Target: a CBS domain-containing protein from Oxalobacteraceae, possibly a single domain of it.

Target sequence (residues named without a prefix): MPPKKPFKPFANEADVLEIGNLMLENRLDRITISGDVDLTADKAGLALARRLHAQLGAVVEALEARELPERLPPPDAETVDNPFV

Starting antibody Fv (heavy chain H:, light chain L:, each numbered sequentially): VH: EVQLQESGPSLVKPSQTLSLTCSVTGDSVSSGLWSWIRKFPGNKLEYMGYIASRGNIAYHPSLKSRISITRDTSKNQYYLQLNSVTTEDTATYYCARGIRGYWGQGTSVTVSS VL: DIVLTQSPATLSVTPGDSVSLSCRASQSVDYYLHWYQQKSHESPRLLIKYASELQSGIPSRFSGSGSGTDFTLSINSVETEDFGMYFCQQSADNPYTFGGGTKLEIK

Here is the predicted structure of the unmutated complex.
């Protein structure tokens, strides 16, 4: 049974998922994973590791379900917005 | 330690634009999930939207036509712009670093003629 | 939108009592459910994240449980500083939403 998903890999350009101090940012052609976490050798670390494993599994499933090119072109550079000056 | 502080007007007239600034110290606005949340009279909270590390933005659907969340990493600030305000936009506005524990003090905004 | 329904709306207790606050979601939020406390004239304070993880610096008398649609915040032996509003918040789907709150007040 697929787990209930708060986050559909590659489905939109807006959704994020926070897992500890990591953040997954969804885009139609990529997902950015940023931040850092410790996976401690205790029950809390195991729980965090399982959350990461499940989410990466969902990403793999989404990629395997579609036609993939060998490589995408490089992404555009990020821009900074300033509404006041 | 991460600190957030809202600034902007406390009184805005109907049909005008509300503009608020969140000034951040102790972390970079280019990293993480940076949110605007408001509390209406009567203790109702609304998650207005966020801007994230790589520029992902989400807005509450009821606000989507008139809200903008932007940031300036050189000033380490992020902004709320809410167009065409009405008295129903009277609230305390909070900036917050995601849902995980750092909030500004809040700024009270009244929309009145 | 995912609606979070908190009950009861008001809970009157004596310091030392143990209490449970309910949050029910209109559809599954898995474990992406968080609890906040807000006292008068203060900003919200994160207590519990991901249904059951105690936030750093929060007293251990607070605990959270549940998954899917039914969640509980428990306070073991309420102290006088615990009185105030409690909100649940989900981050499973946009738009993120808050519950209507439970007011914990002194009997």
């Amino acid at each position: 049974m697929p787990p209930k998903k708060p986050f559909k890999p590659f489905a939109n350009e807006a959704d994020v998922l926070e897992i500890g101090n990591l953040m997954l940012e969804n885009r139609l052609d990529r997902i950015t994973i940023s931040g850092d976490v410790d996976l401690t050798a205790d029950k809390a670390g195991l729980a965090l590791a399982r959350r990461l494993h499940a989410q990466l599994g969902a990403v793999v499933e989404a990629l395997e379900a579609r036609e993939l090119p060998e490589r995408l072109p490089p992404p555009d550079a990020e821009t900074v917005d300033n509404p006041f000056v | 330690e991460v600190q957030l502080q809202e600034s902007g007007p406390s009184l805005v007239k109907p049909s005008q634009t509300l503009s608020l600034t969140c000034s951040v110290t102790g972390d970079s606005v280019s990293s993480g999930l940076w949110s605007w949340i408001r509390k209406f009279p009567g203790n109702k909270l609304e998650y207005m939207g966020y801007i994230a590390s790589r520029g992902n933005i989400a807005y509450h659907p009821s606000l989507k036509s008139r809200i903008s969340i932007t940031r300036d990493t050189s000033k380490n600030q992020y902004y709320l712009q809410l167009n065409s305000v009405t008295t129903e936009d009277t609230a305390t506005y909070y900036c917050a670093r995601g849902i995980r524990g750092y909030w500004g003090q809040g700024t009270s905004v009244t929309v009145s003629s | 939108d995912i609606v979070l329904t908190q009950s009861p709306a008001t809970l009157s207790v004596t310091p030392g009592d143990s209490v449970s606050l309910s949050c029910r979601a209109s559809q599954s939020v898995d474990y992406y459910l968080h609890w906040y406390q807000q006292k008068s004239h203060e900003s919200p304070r994160l207590l519990i994240k991901y249904a059951s993880e105690l936030q750093s610096g929060i007293p251990s008398r607070f605990s959270g449980s549940g998954s899917g649609t039914d969640f509980t915040l428990s306070i073991n032996s309420v102290e006088t500083e615990d009185f105030g509003m409690y909100f649940c918040q989900q981050s499973a789907d946009n738009p993120y939403t808050f519950g209507g709150g439970t007011k914990l007040e002194i009997k």

All structures and outcomes here were computed, and none was measured in a binding experiment.

## Round 1

The first swaps were H:Gly32Asn + H:Arg54Tyr + L:Asp93Glu. H:Gly32 grazed Met23, and L:Asp93 sat near the like-charged Asp15. H:Arg54 lay against Glu25 and Thr32, its backbone hydrogen-bonding to Glu25 and Arg27.

The predicted effect was strongly negative. The variant could not be placed reliably on the target, which left the cause unclear.

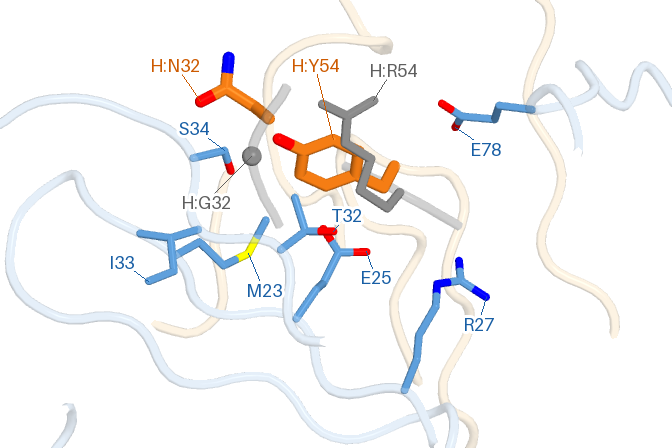
H:Arg54Tyr and H:Gly32Asn overlaid on the earlier pose near Met23, Glu25 and Thr32, with old side chains gray, new ones orange and target residues blue. Dashes in these pictures mark polar contacts in a single prediction; the text counts only contacts that most of the models share.

## Round 2

H:Ala52Asn + H:Arg54Ser + H:Asn56Asp altered CDR-H2, including the arginine beside Thr32. H:Ala52 rested on Met23 and Glu25. H:Asn56 touched Ala14 and hydrogen-bonded to Glu25, Arg27 and the backbone of Asp15 and Asn26.

This set was expected to reduce affinity sharply, and no dependable pose emerged. Aspartate lacks asparagine's side-chain donor and may have been repelled by the nearby acids.

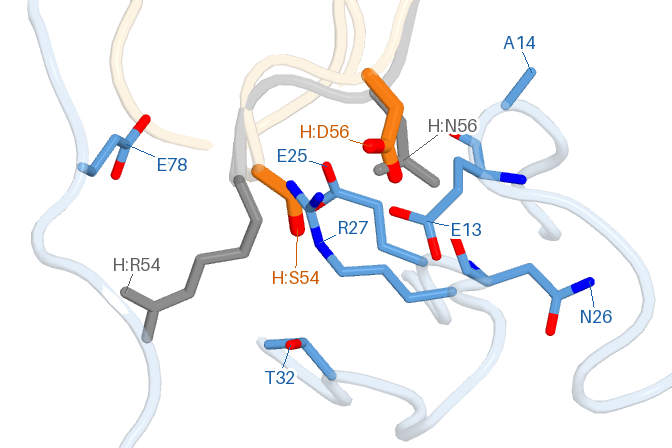
H:Asn56Asp and H:Arg54Ser overlaid on the earlier pose near Ala14, Glu25 and Arg27.

## Round 3

In H:Gly32Phe + H:Arg100Val + L:Glu53Ala, the heavy-chain residues had only brushed Met23 and Gly20, respectively, while L:Glu53 formed a salt bridge with Arg51.

The combination was predicted to be very damaging. Its placement was uncertain, but losing the bridge or crowding Met23 could have contributed.

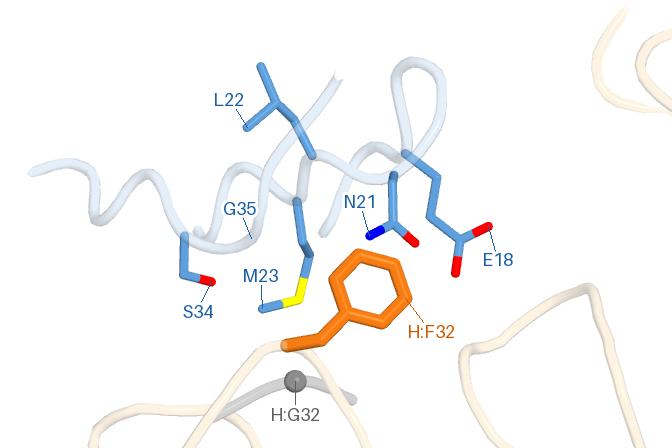
H:Gly32Phe with Asn21, Met23 and Ser34.

## Round 4

Next came H:Asn56Thr + L:Tyr31Asn + L:Tyr32Trp. H:Asn56 held its hydrogen-bond network around Glu25, L:Tyr31 leaned on Arg51, and L:Tyr32 covered Pro6 and Leu17.

Predicted affinity fell steeply, with no trustworthy pose. Branched threonine probably could not reproduce the amide's bonds.

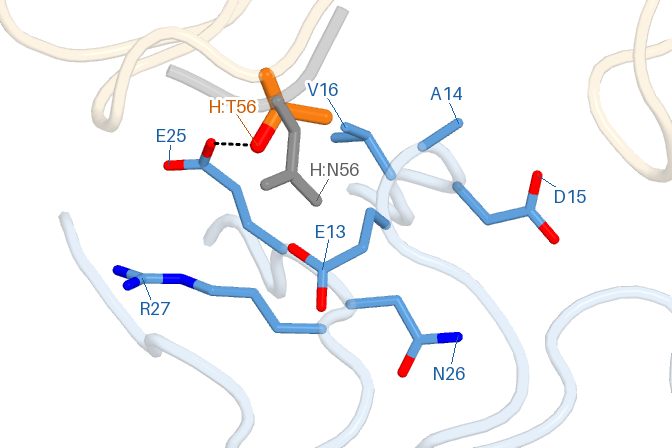
H:Asn56Thr with Asp15, Glu25, Asn26 and Arg27.

## Round 5

This round tested H:Tyr50Val + H:Ile99Tyr + L:Tyr32Gly. H:Tyr50 lay on Val16 and hydrogen-bonded to the backbone of Ala14 and Val16. H:Ile99 skimmed Glu18, and L:Tyr32 contacted Pro6 and Leu17.

A large negative effect was predicted, and the complex was poorly defined. Removing both rings plausibly stripped cover from the Val16–Leu17 stretch.

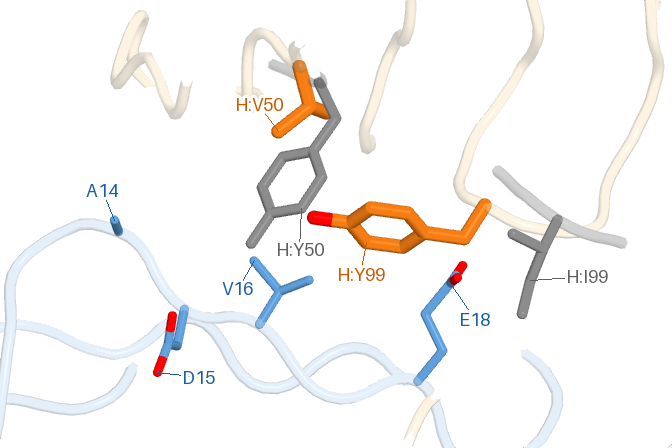
H:Tyr50Val and H:Ile99Tyr overlaid on the earlier pose near Ala14, Val16 and Glu18.

## Round 6

H:Ala52Thr + L:Tyr50Phe + L:Ala92Pro replaced an alanine against Met23 and Glu25, a tyrosine bonded to the Glu18 backbone, and an alanine against Pro6.

These swaps were expected to reduce affinity greatly. No pose was convincing, though the missing hydroxyl and tighter packing were both possible causes.

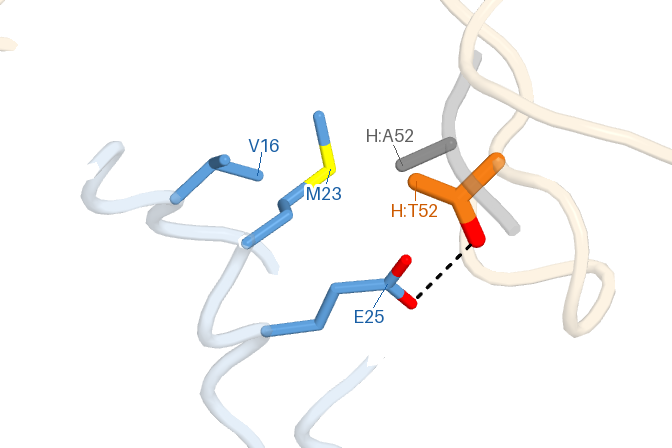
H:Ala52Thr with Val16, Met23 and Glu25.

## Round 7

The swaps were H:Ser53Lys + H:Gly55Gln + L:Asn94Asp. Both heavy-chain residues bonded to Glu25 through their backbones, and L:Asn94 hydrogen-bonded to Asp15.

The predicted effect was heavily negative, without a settled pose. Losing glycine may have strained the turn, and the new aspartate may have repelled Asp15.

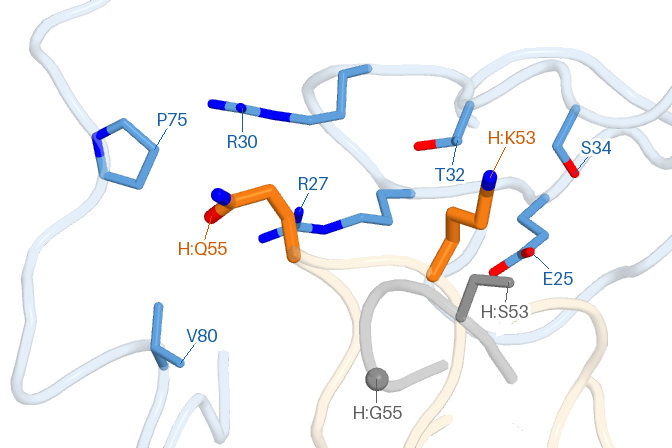
H:Ser53Lys and H:Gly55Gln with Glu25, Arg27 and Ser34.

## Round 8

H:Ala52Leu + H:Asn56Ser + L:Tyr31Leu changed the alanine on Met23, the asparagine bridging Asp15 and Asn26, and the tyrosine on Arg51.

Together they were predicted to be severely damaging, and the docking was unreliable. Leucine may have been too large at H:52, or serine too short at H:56.

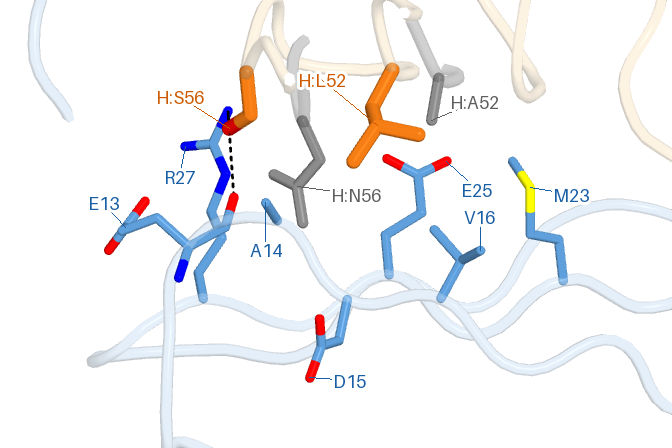
H:Asn56Ser and H:Ala52Leu with Asp15, Met23 and Glu25.

## Round 9

H:Tyr50Val + H:Ile99Tyr + L:Tyr32Glu revisited the residues beside Val16, Glu18 and Pro6/Leu17, respectively.

The set was expected to reduce affinity, though less than in round 5, which differed only in having glycine at L:32. Glutamate might have retained some packing, but the pose was too uncertain to tell.

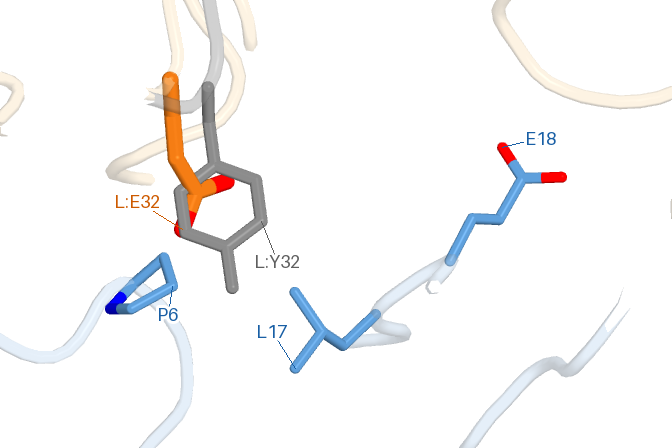
L:Tyr32Glu overlaid on the earlier pose near Pro6, Leu17 and Glu18.

## Round 10

In H:Leu33Trp + H:Ile57Tyr, the leucine had nestled among Val16, Glu18 and Met23, while the isoleucine lightly touched Glu13 and Ala14.

The pair's predicted effect was strongly negative. No clear arrangement was found, perhaps because tryptophan overfilled the leucine's space.

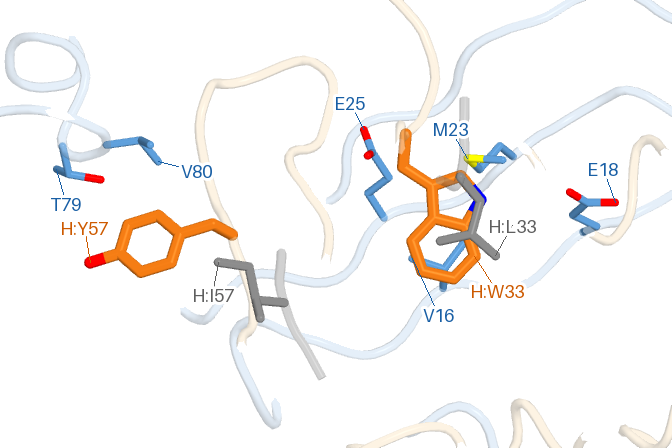
H:Leu33Trp and H:Ile57Tyr with Val16, Glu18 and Met23.

## Round 11

H:Tyr50Trp + L:Ala92Phe + L:Asn94Arg enlarged the residues contacting Ala14/Val16, Pro6 and Asp15, respectively.

A major loss of affinity was predicted, with no credible pose. Arginine could in principle pair with Asp15, but the combined bulk may have prevented a close approach.

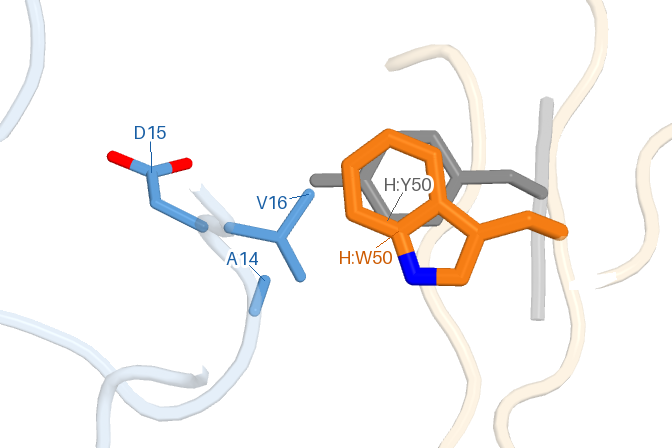
H:Tyr50Trp overlaid on the earlier pose near Ala14, Asp15 and Val16.

## Round 12

H:Ser53Lys + H:Ile57Tyr + L:Tyr50Ser followed. The H:Ser53 backbone bonded to Glu25, H:Ile57 grazed Glu13 and Ala14, and L:Tyr50 reached the Glu18 backbone.

This was predicted to be damaging, and the pose remained doubtful. Serine kept a hydroxyl at L:50 but probably lacked the reach.

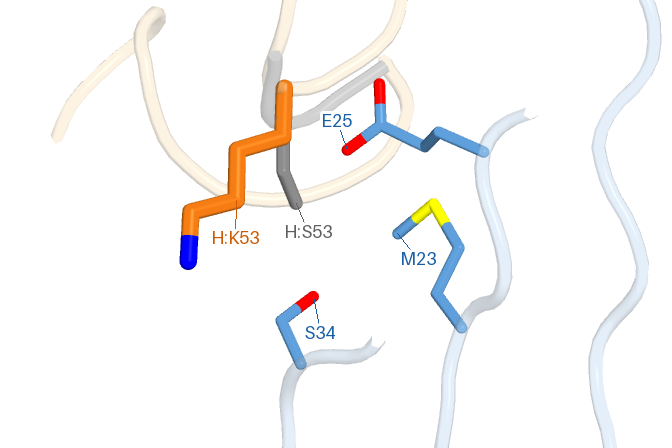
H:Ser53Lys with Met23, Glu25 and Ser34.

## Round 13

H:Arg54Tyr + H:Arg100Phe replaced one arginine lying on Glu25 and Thr32 and another just touching Gly20.

The pair was expected to reduce affinity substantially. With no reliable pose, contacts offered no explanation.

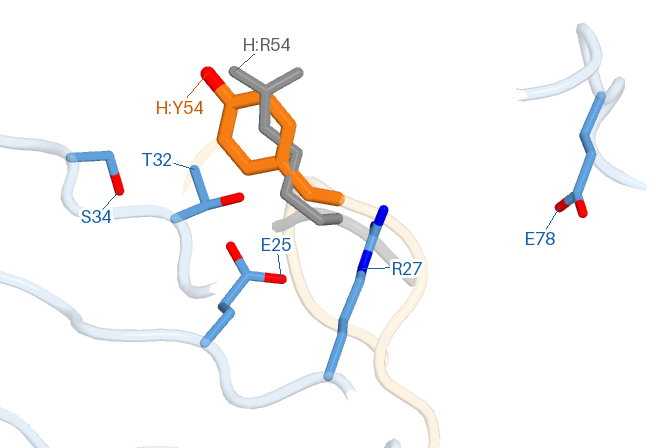
H:Arg54Tyr with Glu25, Thr32 and Ser34.

## Round 14

The starting design next received H:Ser30Thr + L:Tyr31Asp + L:Tyr32Phe. H:Ser30 had no consistent target contact, L:Tyr31 rested on Arg51, and L:Tyr32 on Pro6 and Leu17.

The predicted effect was positive, and all three swaps were carried forward. L:Asp31 still lay against Arg51 and added a salt bridge, while L:Phe32 met Leu17 and Ile19. H:Thr30 made no lasting contact. Elsewhere, L:Tyr50 and L:Tyr96 gained hydrogen bonds to the backbone of Gly20 and Val16, respectively. Charge pairing and a nonpolar ring on a hydrophobic patch probably helped, though neither was tested alone.

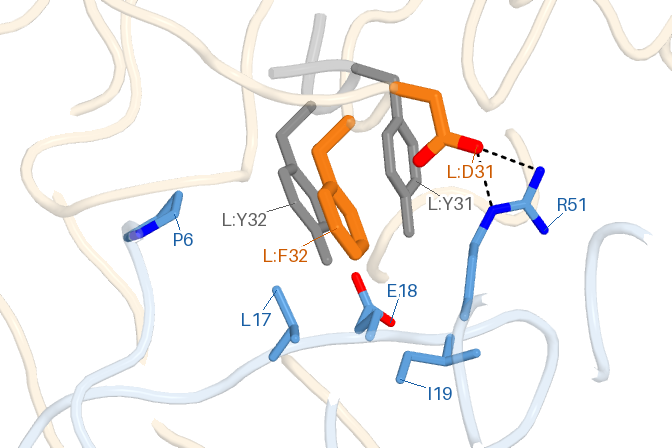
L:Tyr32Phe and L:Tyr31Asp with Leu17, Ile19 and Arg51.

## Round 15

H:Ser53Arg + H:Arg54Tyr + L:Asp30Val was applied to the round 14 design. Both heavy-chain backbones bonded to Glu25, H:Arg54 also lay on Glu25 and Thr32, and L:Asp30 brushed Pro6.

Predicted to be advantageous, this became the best design so far. H:Arg53 lay along Met23 and Ser34, hydrogen-bonding to Ser34 and the Asn21 backbone. H:Tyr54 covered Glu25, Thr32 and Ser34, with backbone bonds to Glu25 and Arg27. L:Val30 skimmed Pro3 and Lys4. H:Asn56 gained contact with Val16, while H:Leu33 and H:Ala52 lost Met23.

Broader coverage of the strands may explain the gain. H:Arg54Tyr had also appeared in rounds 1 and 13, so its value seemed to depend on the accompanying swaps.

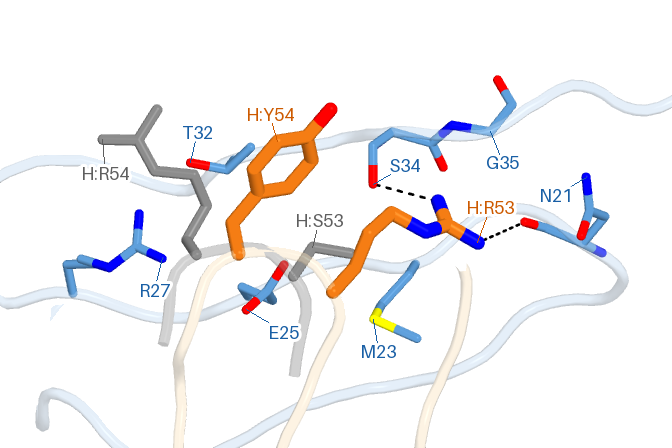
H:Arg54Tyr and H:Ser53Arg with Asn21, Met23, Glu25, Thr32 and Ser34.

## Round 16

In H:Asn56Met + L:Ser28Tyr, the asparagine had kept its hydrogen bonds and touched Ala14, Val16 and Glu25. The serine only grazed Lys4.

Against the round 15 design, the predicted effect was sharply negative, with no firm pose. Methionine likely left the amide's polar partners unsatisfied.

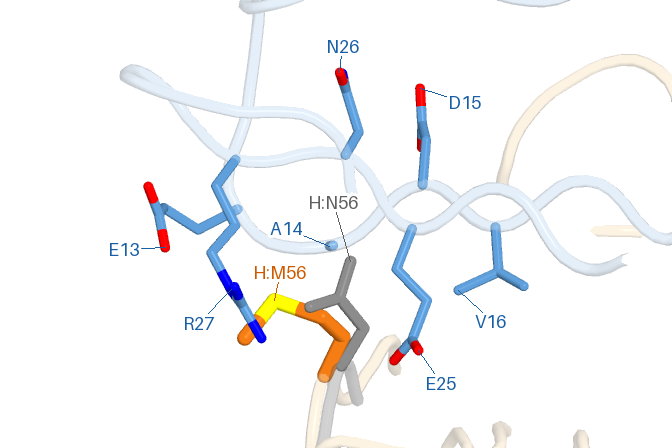
H:Asn56Met with Asp15, Val16, Glu25 and Asn26.

## Round 17

H:Asn56Gln + L:Phe32Gly + L:Tyr50His altered the same asparagine, the ring then on Pro6 and Leu17, and a tyrosine that touched Arg51 and bonded to the Glu18 and Gly20 backbone.

The trio was predicted to be highly damaging, and its position was unresolved. Glutamine's extra length may have misplaced the amide, while both light-chain swaps sacrificed reach.

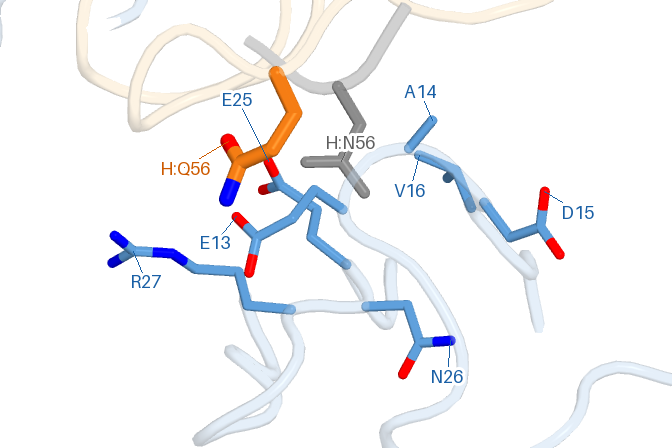
H:Asn56Gln with Asp15, Glu25, Asn26 and Arg27.

## Round 18

H:Arg53Ser + H:Arg100Ser restored the original serine where arginine had engaged Asn21, Met23 and Ser34, and shortened the residue grazing Gly20.

The pair was expected to enhance affinity over the round 15 design, and both swaps were kept. H:Ser53 only brushed Met23, Glu25 and Ser34, and H:Ser100 had no persistent contact. H:Leu33 and H:Ala52 regained Met23, L:Gln27 hydrogen-bonded to Lys4, and H:Asn56 lost Val16. The smaller residue at H:53 may have let its neighbours settle back onto Met23, though the swaps were not separated.

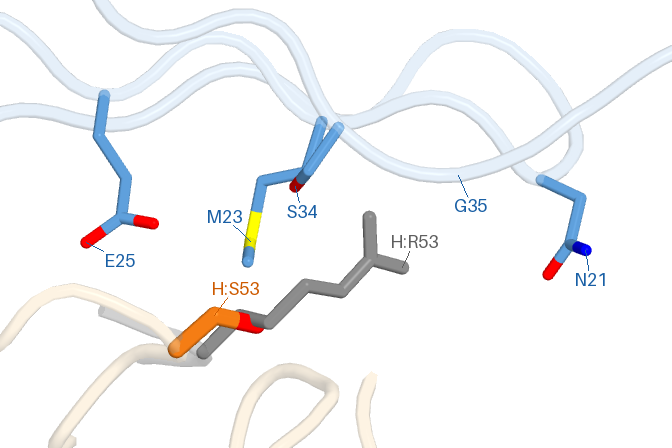
H:Arg53Ser with Met23, Glu25 and Ser34.

## Best design overall

The round 18 design ranked highest: VH: EVQLQESGPSLVKPSQTLSLTCSVTGDSVTSGLWSWIRKFPGNKLEYMGYIASYGNIAYHPSLKSRISITRDTSKNQYYLQLNSVTTEDTATYYCARGISGYWGQGTSVTVSS VL: DIVLTQSPATLSVTPGDSVSLSCRASQSVVDFLHWYQQKSHESPRLLIKYASELQSGIPSRFSGSGSGTDFTLSINSVETEDFGMYFCQQSADNPYTFGGGTKLEIK

It carried H:Ser30Thr + H:Arg54Tyr + H:Arg100Ser + L:Asp30Val + L:Tyr31Asp + L:Tyr32Phe. Its predicted advantage over the start was large, although the interface was modelled with only moderate confidence.

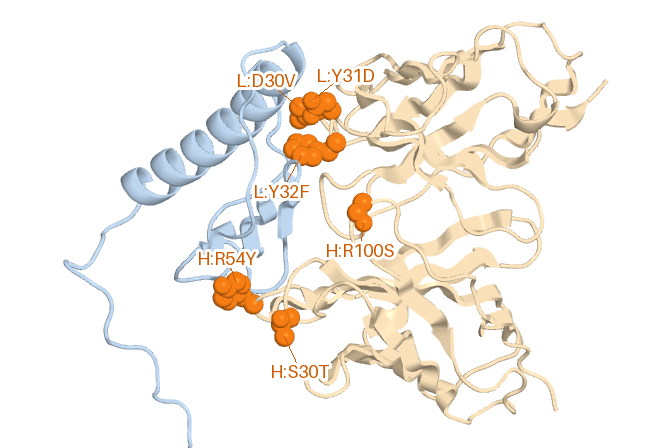
The final complex, with the target pale blue, the binder pale orange and side chains that differ from the start as orange spheres.

## What the target wants

Because swaps always came in groups, these preferences remain inferences.

The predictions favored hydrogen bonds to the target's exposed backbone. H:Asn56 reached Asp15 and Asn26, and every variant replacing it fared much worse. Tyrosines at H:50, L:50 and L:96 served the stretch from Ala14 to Gly20. Around Glu25, the favored loop had small H:Ala52, H:Ser53 and H:Gly55, with the H:Tyr54 ring over Thr32.

Nonpolar patches suited a close fit: H:Leu33 on Val16 and Met23, L:Phe32 on Pro6, Leu17 and Ile19, and L:Ala92 on Pro6. H:Ile99 packed against Glu18 and bonded to it through its backbone. Arg51 was best matched by the acids L:Asp31 and L:Glu53, and Asp15 by neutral L:Asn94, with L:Asp93 remaining an unresolved like charge.

The predictions argued against adding bulk at H:32, H:33, H:52, H:55 or L:92, giving up the ring at L:32, replacing either Tyr50, charging L:94, or disturbing H:Asn56.